Side-chain replacements in a nanobody against a Zn-ribbon OB-fold protein

A tryptophan, carried on a loop beside a proline, was the landmark of the site studied here on a bacterial Zn-ribbon domain-containing OB-fold protein. The rest of the site combined further loop residues with strands rich in valine and leucine. All structures and binding effects described here were computed, and none was tested in an experiment.

Target sequence: MADTATTEYTKPLPNREDPQYAPFWEAAKGHRLVMQRCTQCAHIRWPANPVCTECLAPGFEWAELSGRGELFTWVNFFQGYHPEWAKETPYNVALVKLEEGPVMLTNVTDAADEDLRAGMPMEVWFDDVTDEVAIPKFRPRS

Starting nanobody, 112 residues: EVQLVESGGGLVQAGGSLRLSCVASGIGAYLYAVAWYRQPPGNERDWVATIVEDVTLYADSVKGRFTVSRDNAKNTLYLQMNSLEPEDTATYYCWDYQREIWGQGTLVTVSS

Computed backbone of the complex, before any changes:
Amino acid sequence: MADTATTEYTKPLPNREDPQYAPFWEAAKGHRLVMQRCTQCAHIRWPANPVCTECLAPGFEWAELSGRGELFTWVNFFQGYHPEWAKETPYNVALVKLEEGPVMLTNVTDAADEDLRAGMPMEVWFDDVTDEVAIPKFRPRS
Amino acid sequence: EVQLVESGGGLVQAGGSLRLSCVASGIGAYLYAVAWYRQPPGNERDWVATIVEDVTLYADSVKGRFTVSRDNAKNTLYLQMNSLEPEDTATYYCWDYQREIWGQGTLVTVSS
Repeated sequence: MADTATTEYTKPLPNREDPQYAPFWEAAKGHRLVMQRCTQCAHIRWPANPVCTECLAPGFEWAELSGRGELFTWVNFFQGYHPEWAKETPYNVALVKLEEGPVMLTNVTDAADEDLRAGMPMEVWFDDVTDEVAIPKFRPRS
Repeated sequence: EVQLVESGGGLVQAGGSLRLSCVASGIGAYLYAVAWYRQPPGNERDWVATIVEDVTLYADSVKGRFTVSRDNAKNTLYLQMNSLEPEDTATYYCWDYQREIWGQGTLVTVSS
């Protein structure tokens, strides 16, 4: 059985009303990964910023990304062997380098911890945690 | 062009503490996903700690002894190293994941 099939989503939801990120979250609801692309130099940036982090120009558009990347690094969280330890383990926190350039903090699913490797091909999938919110997560791409 | 410059290394006795800094210089680059690595004499570079936004990640060998932090106003990454052991002797480097650039390193020597 999948771990997610047995629980209601209880973690904090992202702040979807932040104007800097509202287009990101709206696109995620439609299962699209978007980030800012500078209209002057085409640099794609993350996190959101009112000006380009390469050329300082203020113009940008929200560009759809492929959702493909590679695993950079991760940490697994275990609370072991006692009932009094945390209820949300095991899980990971991971950095994925997107093929368009940005590095993104995320979770990797659909892989055993011992199978994770730096450089592993990754693809985005969208976890529809509520009717209104999808969270981009990553999984091994075969 | 952004460059990373580490400082704060030196000689310290076992059990002591040091604080390393890594300053990003050049056009005011935002540091988003940055890390500390170390290269012990005659060995490969090993990952030490990463900070992305408010999330910190640590290698098992340094958990509880080292703390990574960042001051975005100063474009500076810090590594607070406590309870140092001779095995912590290494050249310490900072790394920017997005730009894929290294600093030049700062040597930490821990004597017993």

Numbering runs sequentially along each chain and follows no antibody scheme. Each design was built on the baseline, the best binder up to that point. Initially, the binder's CDR1 lay against the target's loops, including Trp46 and Pro47, CDR2 rested on the strands, and CDR3 reached both.

Design 1. The predicted outcome of p.Ala33Leu/p.Val52Leu/p.Tyr58Val was a loss of binding. The binder's Val52, in CDR2, had rested on target Leu95 and Leu105, while Ala33, in CDR1, grazed target Leu95 and Val103. Binder Tyr58 had no consistent partner. The variant could not be placed reliably, and crowding by the larger leucines was only one possible cause.

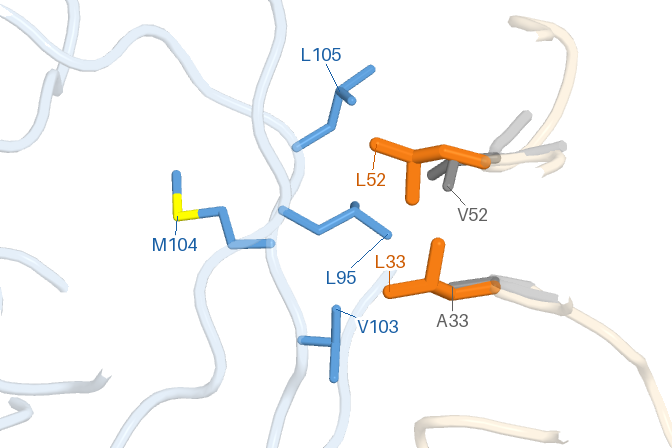
Replacements p.Val52Leu and p.Ala33Leu overlaid on the earlier pose near target Leu95, Val103 and Leu105, with old side chains gray, new ones orange and target residues blue. Only one of the repeated predictions is pictured each time, with dashes for its possible hydrogen bonds; a bond that most other predictions lack is treated as absent in the text.

Design 2. For p.Val55Ala/p.Leu57Ile/p.Tyr97Thr, expected binding was far weaker than the baseline's. In CDR2, Val55 had met target Leu105, and Leu57 had covered target Val75 and Val93. In CDR3, Tyr97 had spanned target Phe72, Thr73, Leu95 and Val103. No dependable pose emerged, perhaps because the replacements together removed or reshaped too much nonpolar surface.

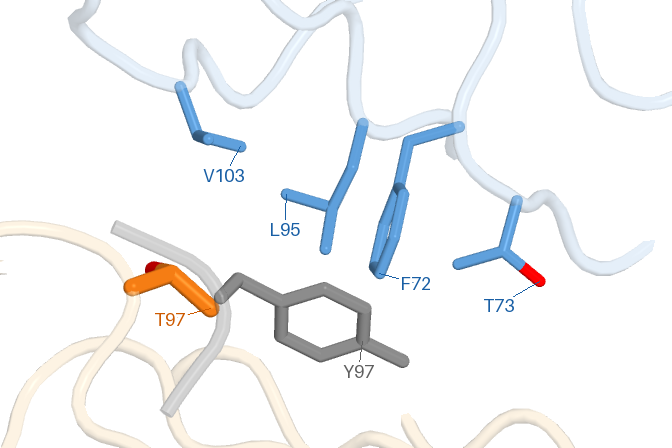
Replacement p.Tyr97Thr with target Phe72, Thr73, Leu95 and Val103.

Design 3. Grafting p.Tyr30Glu/p.Tyr32Gln/p.Asp54Gly onto the baseline loosened its predicted grip. Both CDR1 tyrosines had leaned on target Pro47, and Tyr32 also lay against target Trp46 and hydrogen-bonded to it. Binder Asp54 made no lasting contact. Aromatic rings pair well with proline, so their removal plausibly mattered, but the variant's position was too uncertain to tell.

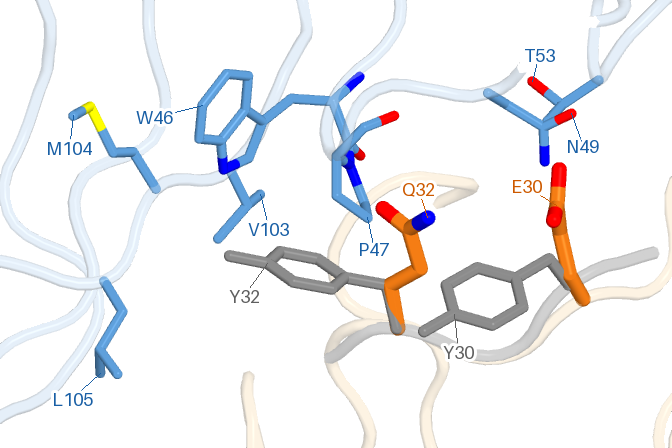
Replacements p.Tyr32Gln and p.Tyr30Glu overlaid on the earlier pose near target Trp46 and Pro47.

Design 4. In the modelled complex, p.Tyr32Val sharply reduced affinity. This design isolated the binder's position 32 and yielded no trustworthy pose. Valine is hydrophobic but short, and it probably could not cover target Trp46 and Pro47 as the tyrosine ring had.

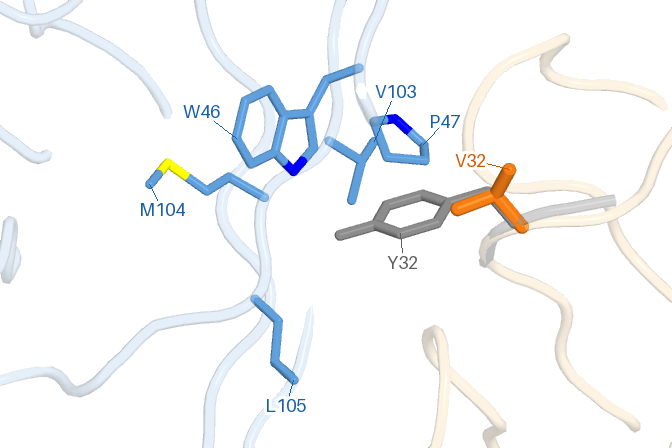
Replacement p.Tyr32Val overlaid on the earlier pose beside target Trp46 and Pro47.

Design 5. With p.Val52Thr, computed binding came out far weaker than for the baseline. Threonine nearly matches valine in shape but trades a methyl for a hydroxyl. The binding mode became unclear, which suggested that target Leu95 and Leu105 offered a poor home for a polar group.

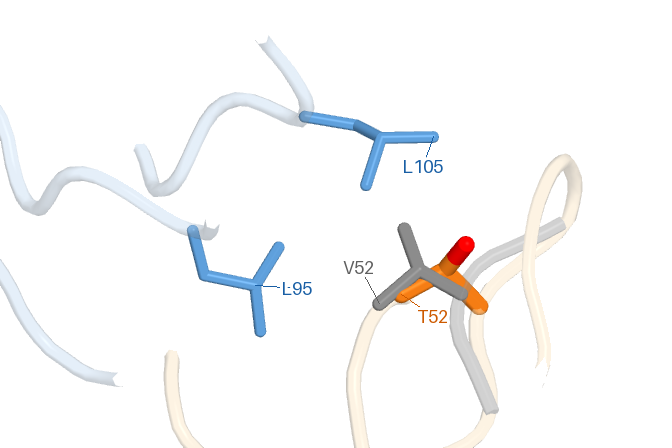
Replacement p.Val52Thr overlaid on the earlier pose next to target Leu95 and Leu105.

Design 6. The predicted interaction suffered with p.Tyr32Leu. Leucine reaches farther than valine, and the loss was less severe than in design 4, yet the binder again found no settled position. Hydrophobicity alone apparently could not stand in for tyrosine against target Trp46 and Pro47.

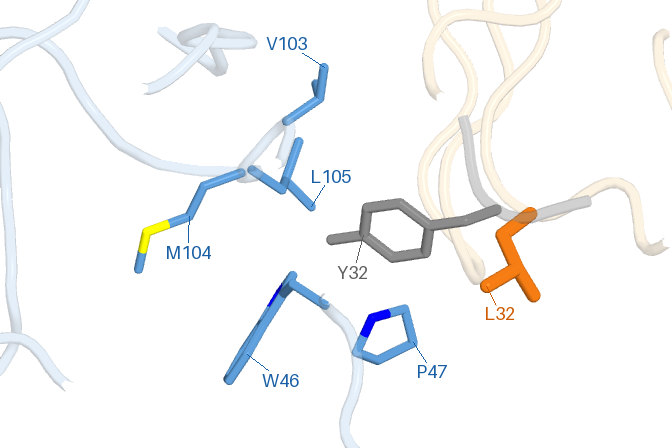
Replacement p.Tyr32Leu overlaid on the earlier pose near target Trp46, Pro47 and Val103.

Design 7. The computed effect of p.Tyr97Met on target engagement was a loss. A flexible chain replaced the CDR3 ring that had lain against target Phe72, Thr73, Leu95 and Val103. The pose was left in doubt, though a flat, rigid side chain may have suited this patch better.

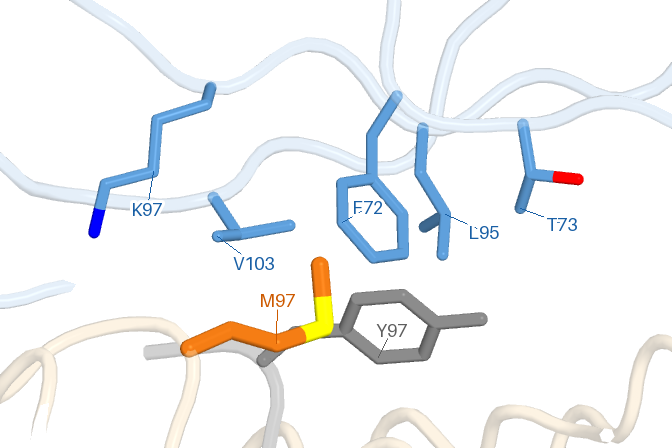
Replacement p.Tyr97Met with target Phe72, Thr73, Leu95, Lys97 and Val103.

Design 8. The p.Tyr32Thr/p.Leu57Gln/p.Tyr58Asp variant was expected to bind more weakly than the baseline. It removed the ring facing target Trp46 and Pro47, put an amide where the binder had covered target Val75 and Val93, and added charge at a position without steady contact. Either of the first two could have hurt, but no reliable arrangement was available to inspect.

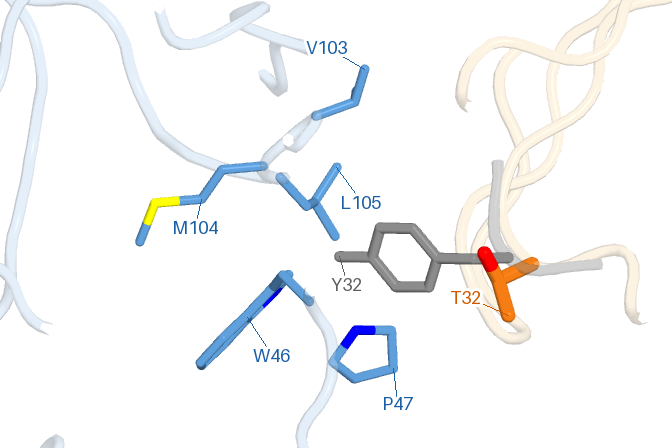
Replacement p.Tyr32Thr overlaid on the earlier pose by target Trp46 and Pro47.

Design 9. Adding p.Gly28Ile/p.Leu57Phe/p.Tyr97His greatly improved the predicted grip, and this design became the baseline. In CDR1, Ile28 reached target Thr53 and Leu56, where glycine had made no regular contact. Binder Phe57 kept leucine's partners, target Val75 and Val93, and spread onto Thr73, Trp74, Leu95 and Leu105. The smaller His97 retained target Phe72 and Val103 but gave up Thr73 and Leu95, while the binder's framework Trp47 shifted from target Val75 to Phe72 and Thr73. Broader nonpolar coverage was a likely explanation, although no replacement could be credited individually.

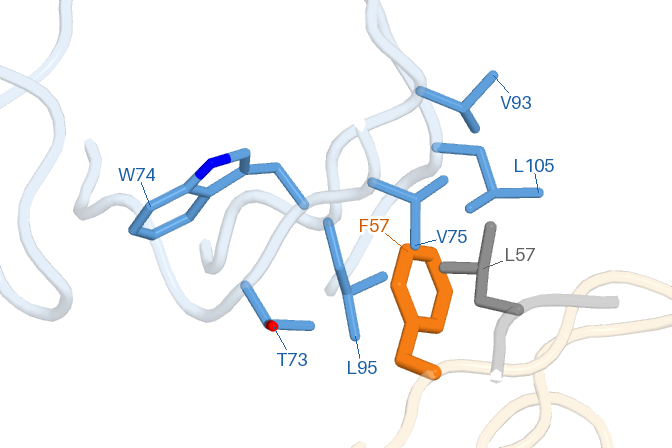
Replacement p.Leu57Phe with target Thr73, Trp74, Val75, Val93, Leu95 and Leu105.

Design 10. Modelled affinity fell steeply with p.Arg99His. Both side chains at this CDR3 position only brushed target Thr53 and Glu54. However, the neighbouring binder residue, Gln98, lost its packing against target Val103 and its hydrogen bond to that residue's backbone. The damage therefore seemed indirect, possibly arising from a shift in CDR3.

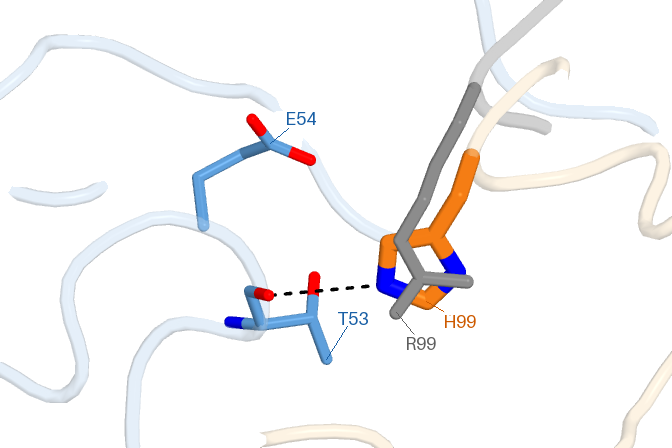
Replacement p.Arg99His near target Thr53 and Glu54.

Design 11. With p.Tyr32Glu, predicted binding came out far below the baseline's. Glutamate still met target Pro47 but no longer Trp46, and binder Gln98 lost its bond to the backbone of target Val103. New contacts formed, including hydrogen bonds from the backbone of binder His97 to target Lys97 and from binder Arg99 to the backbone of target Thr53. These apparently did not make up for exchanging a ring for a charge.

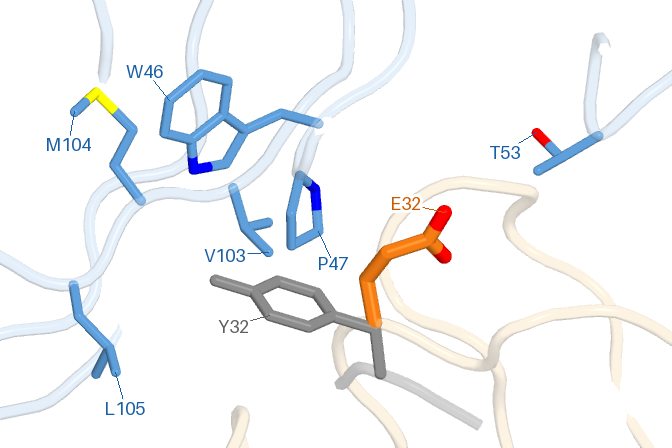
Replacement p.Tyr32Glu with target Trp46, Pro47, Thr53 and Val103.

Design 12. The computed interaction suffered with p.Val52Thr/p.Thr56Ser/p.Gln98Glu. Binder Thr52 barely reached target Leu95 and Leu105, and Ser56 lost threonine's light touch on target Val75. Binder Gln98 had hydrogen-bonded to the backbones of target Trp46 and Val103. Glutamate, whose charged side chain cannot donate such bonds, kept neither, though it stayed on target Pro102 and bonded to target Lys97 through its own backbone. Binder Tyr32 also slid from target Trp46 toward Val103. Design 5 suggested that p.Val52Thr bore some of the blame.

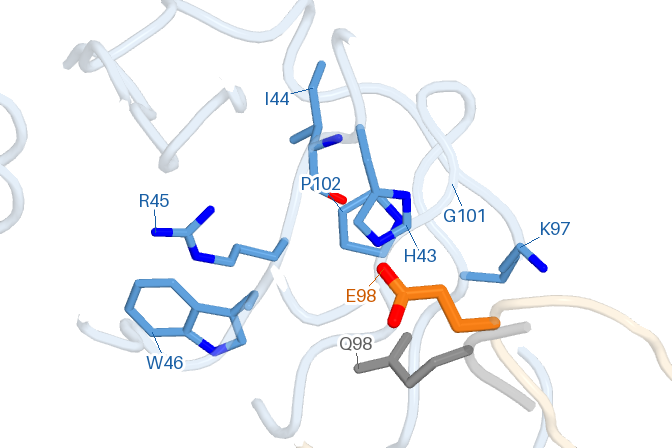
Replacement p.Gln98Glu with target His43, Trp46, Lys97 and Pro102.

Design 13. The predicted result of p.Ile28Thr/p.His97Phe/p.Glu100Tyr was a large loss. It shrank the side chain resting on target Thr53 and Leu56, enlarged the ring against target Phe72 and Val103, and removed the salt bridge between binder Glu100 and target Lys97. Without a credible pose, these effects could not be separated.

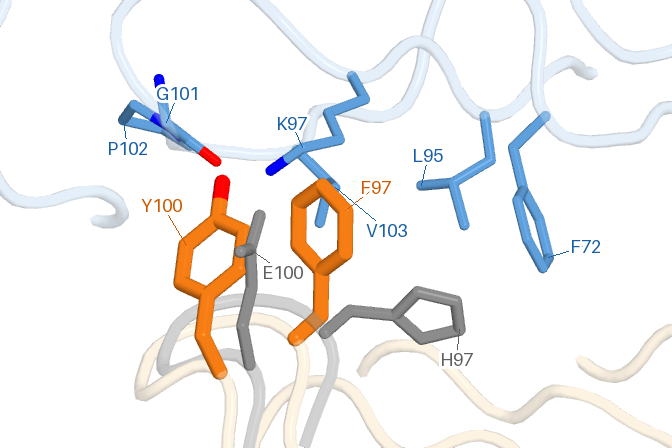
Replacements p.His97Phe and p.Glu100Tyr overlaid on the earlier pose near target Phe72, Lys97 and Val103.

Design 14. For p.Glu100Arg, expected binding was stronger than the baseline's, and the replacement was carried forward. The charge reversal in CDR3 abolished the salt bridge to target Lys97, and arginine merely skimmed target Gly101. The contacts did not explain the gain, but the salt bridge was evidently dispensable in the model.

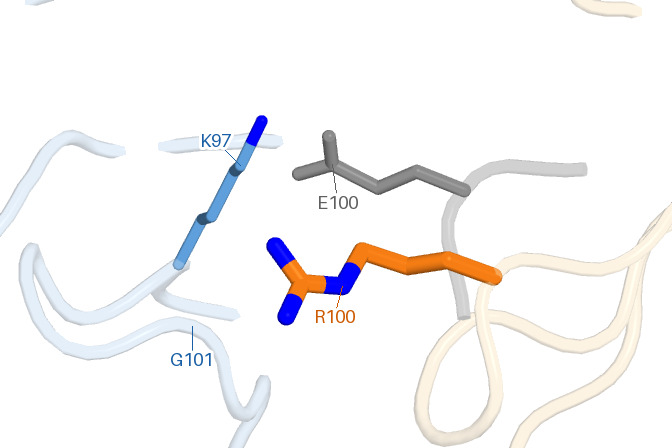
Replacement p.Glu100Arg near target Lys97 and Gly101.

Design 15. Introducing p.Tyr30Trp/p.Val55Leu/p.Gln98Leu greatly loosened the modelled grip. Binder Tyr30 had by then only grazed target Pro47, while Val55 sat against target Val93 and Leu105. Both grew larger, and leucine at 98 could not reproduce glutamine's hydrogen bonds to the backbones of target Trp46 and Val103. Crowding or lost bonds might have been responsible, but the placement was unresolved.

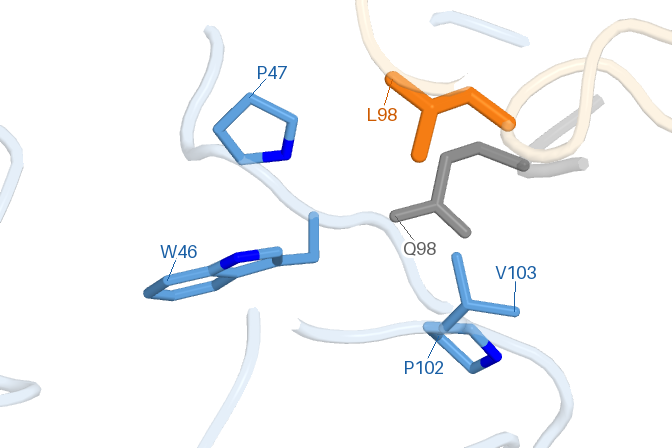
Replacement p.Gln98Leu overlaid on the earlier pose among target Trp46, Pro47, Pro102 and Val103.

Design 16. In the predicted complex, p.Glu53Asp was strongly affinity-reducing. Either acid at this CDR2 position made only marginal contact with target Leu105. Elsewhere, binder Ile28, Tyr32 and His97 came away from target Thr53, Trp46 and Phe72, respectively. Binder Gln98 and Arg100 gained hydrogen bonds to target His43, and binder Arg99 settled on target Thr53. Why so small a change rearranged the interface was unclear, but the new contacts seemed a poor exchange.

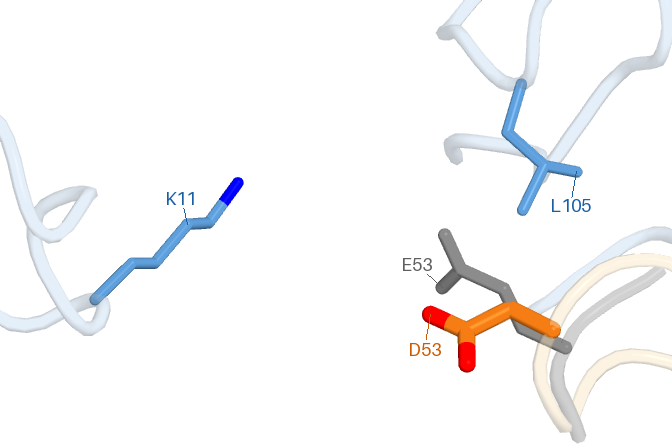
Replacement p.Glu53Asp with target Lys11 and Leu105.

Design 17. With p.Tyr32Trp/p.Phe57Thr/p.Gln98Tyr, computed binding came out far weaker than for the baseline. Threonine was probably too small to replace binder Phe57 across target Thr73, Trp74, Val75, Val93, Ala94 and Leu105. Bulkier side chains also took the places of Tyr32, beside target Trp46 and Pro47, and of the backbone-binding Gln98. No convincing pose remained to show which mattered most.

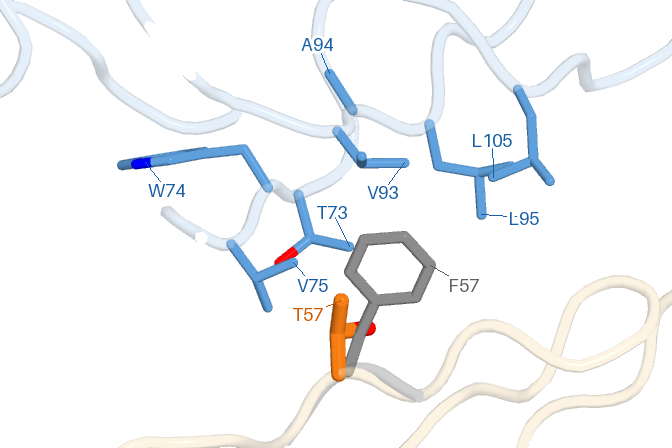
Replacement p.Phe57Thr overlaid on the earlier pose against target Thr73, Trp74, Val75, Val93 and Leu105.

Design 14 was the best overall. It carried p.Gly28Ile/p.Leu57Phe/p.Tyr97His/p.Glu100Arg, had a confidently modelled interface and was predicted to bind far better than the starting nanobody.

Final sequence: EVQLVESGGGLVQAGGSLRLSCVASGIIAYLYAVAWYRQPPGNERDWVATIVEDVTFYADSVKGRFTVSRDNAKNTLYLQMNSLEPEDTATYYCWDHQRRIWGQGTLVTVSS

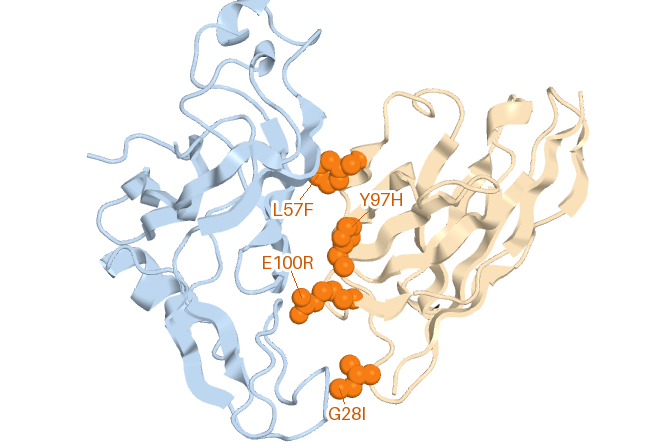
The whole final complex, with the target pale blue, the binder pale orange and side chains that differ from the start shown as orange spheres.

On the target's loops, the predictions favored binder Tyr32 against Trp46 and Pro47, where every alternative tried fared worse, and isoleucines at 27 and 28 against target Leu56. On the strands, they favored nonpolar coverage: binder Val52 and Val55 at target Leu105, a broad Phe57 over target Val75 and Val93, and framework Trp47 on target Phe72 and Thr73. In CDR3, they favored a ring at 97, histidine in the best design, and glutamine at 98 to bond with the target's backbone. Support for Ile28, Phe57 and His97 came only as a group, and Val55 and Gln98 were never changed alone.

The predictions argued against a hydroxyl at binder position 52, an aliphatic or charged side chain at 32, and methionine at 97. They also favored keeping binder Glu53 and Arg99 despite their faint contacts, and preferred arginine at 100 to a salt-bridging glutamate. Overall, they favored close nonpolar packing and bonds to the target's backbone, and new hydrogen bonds elsewhere did not make up for losing them.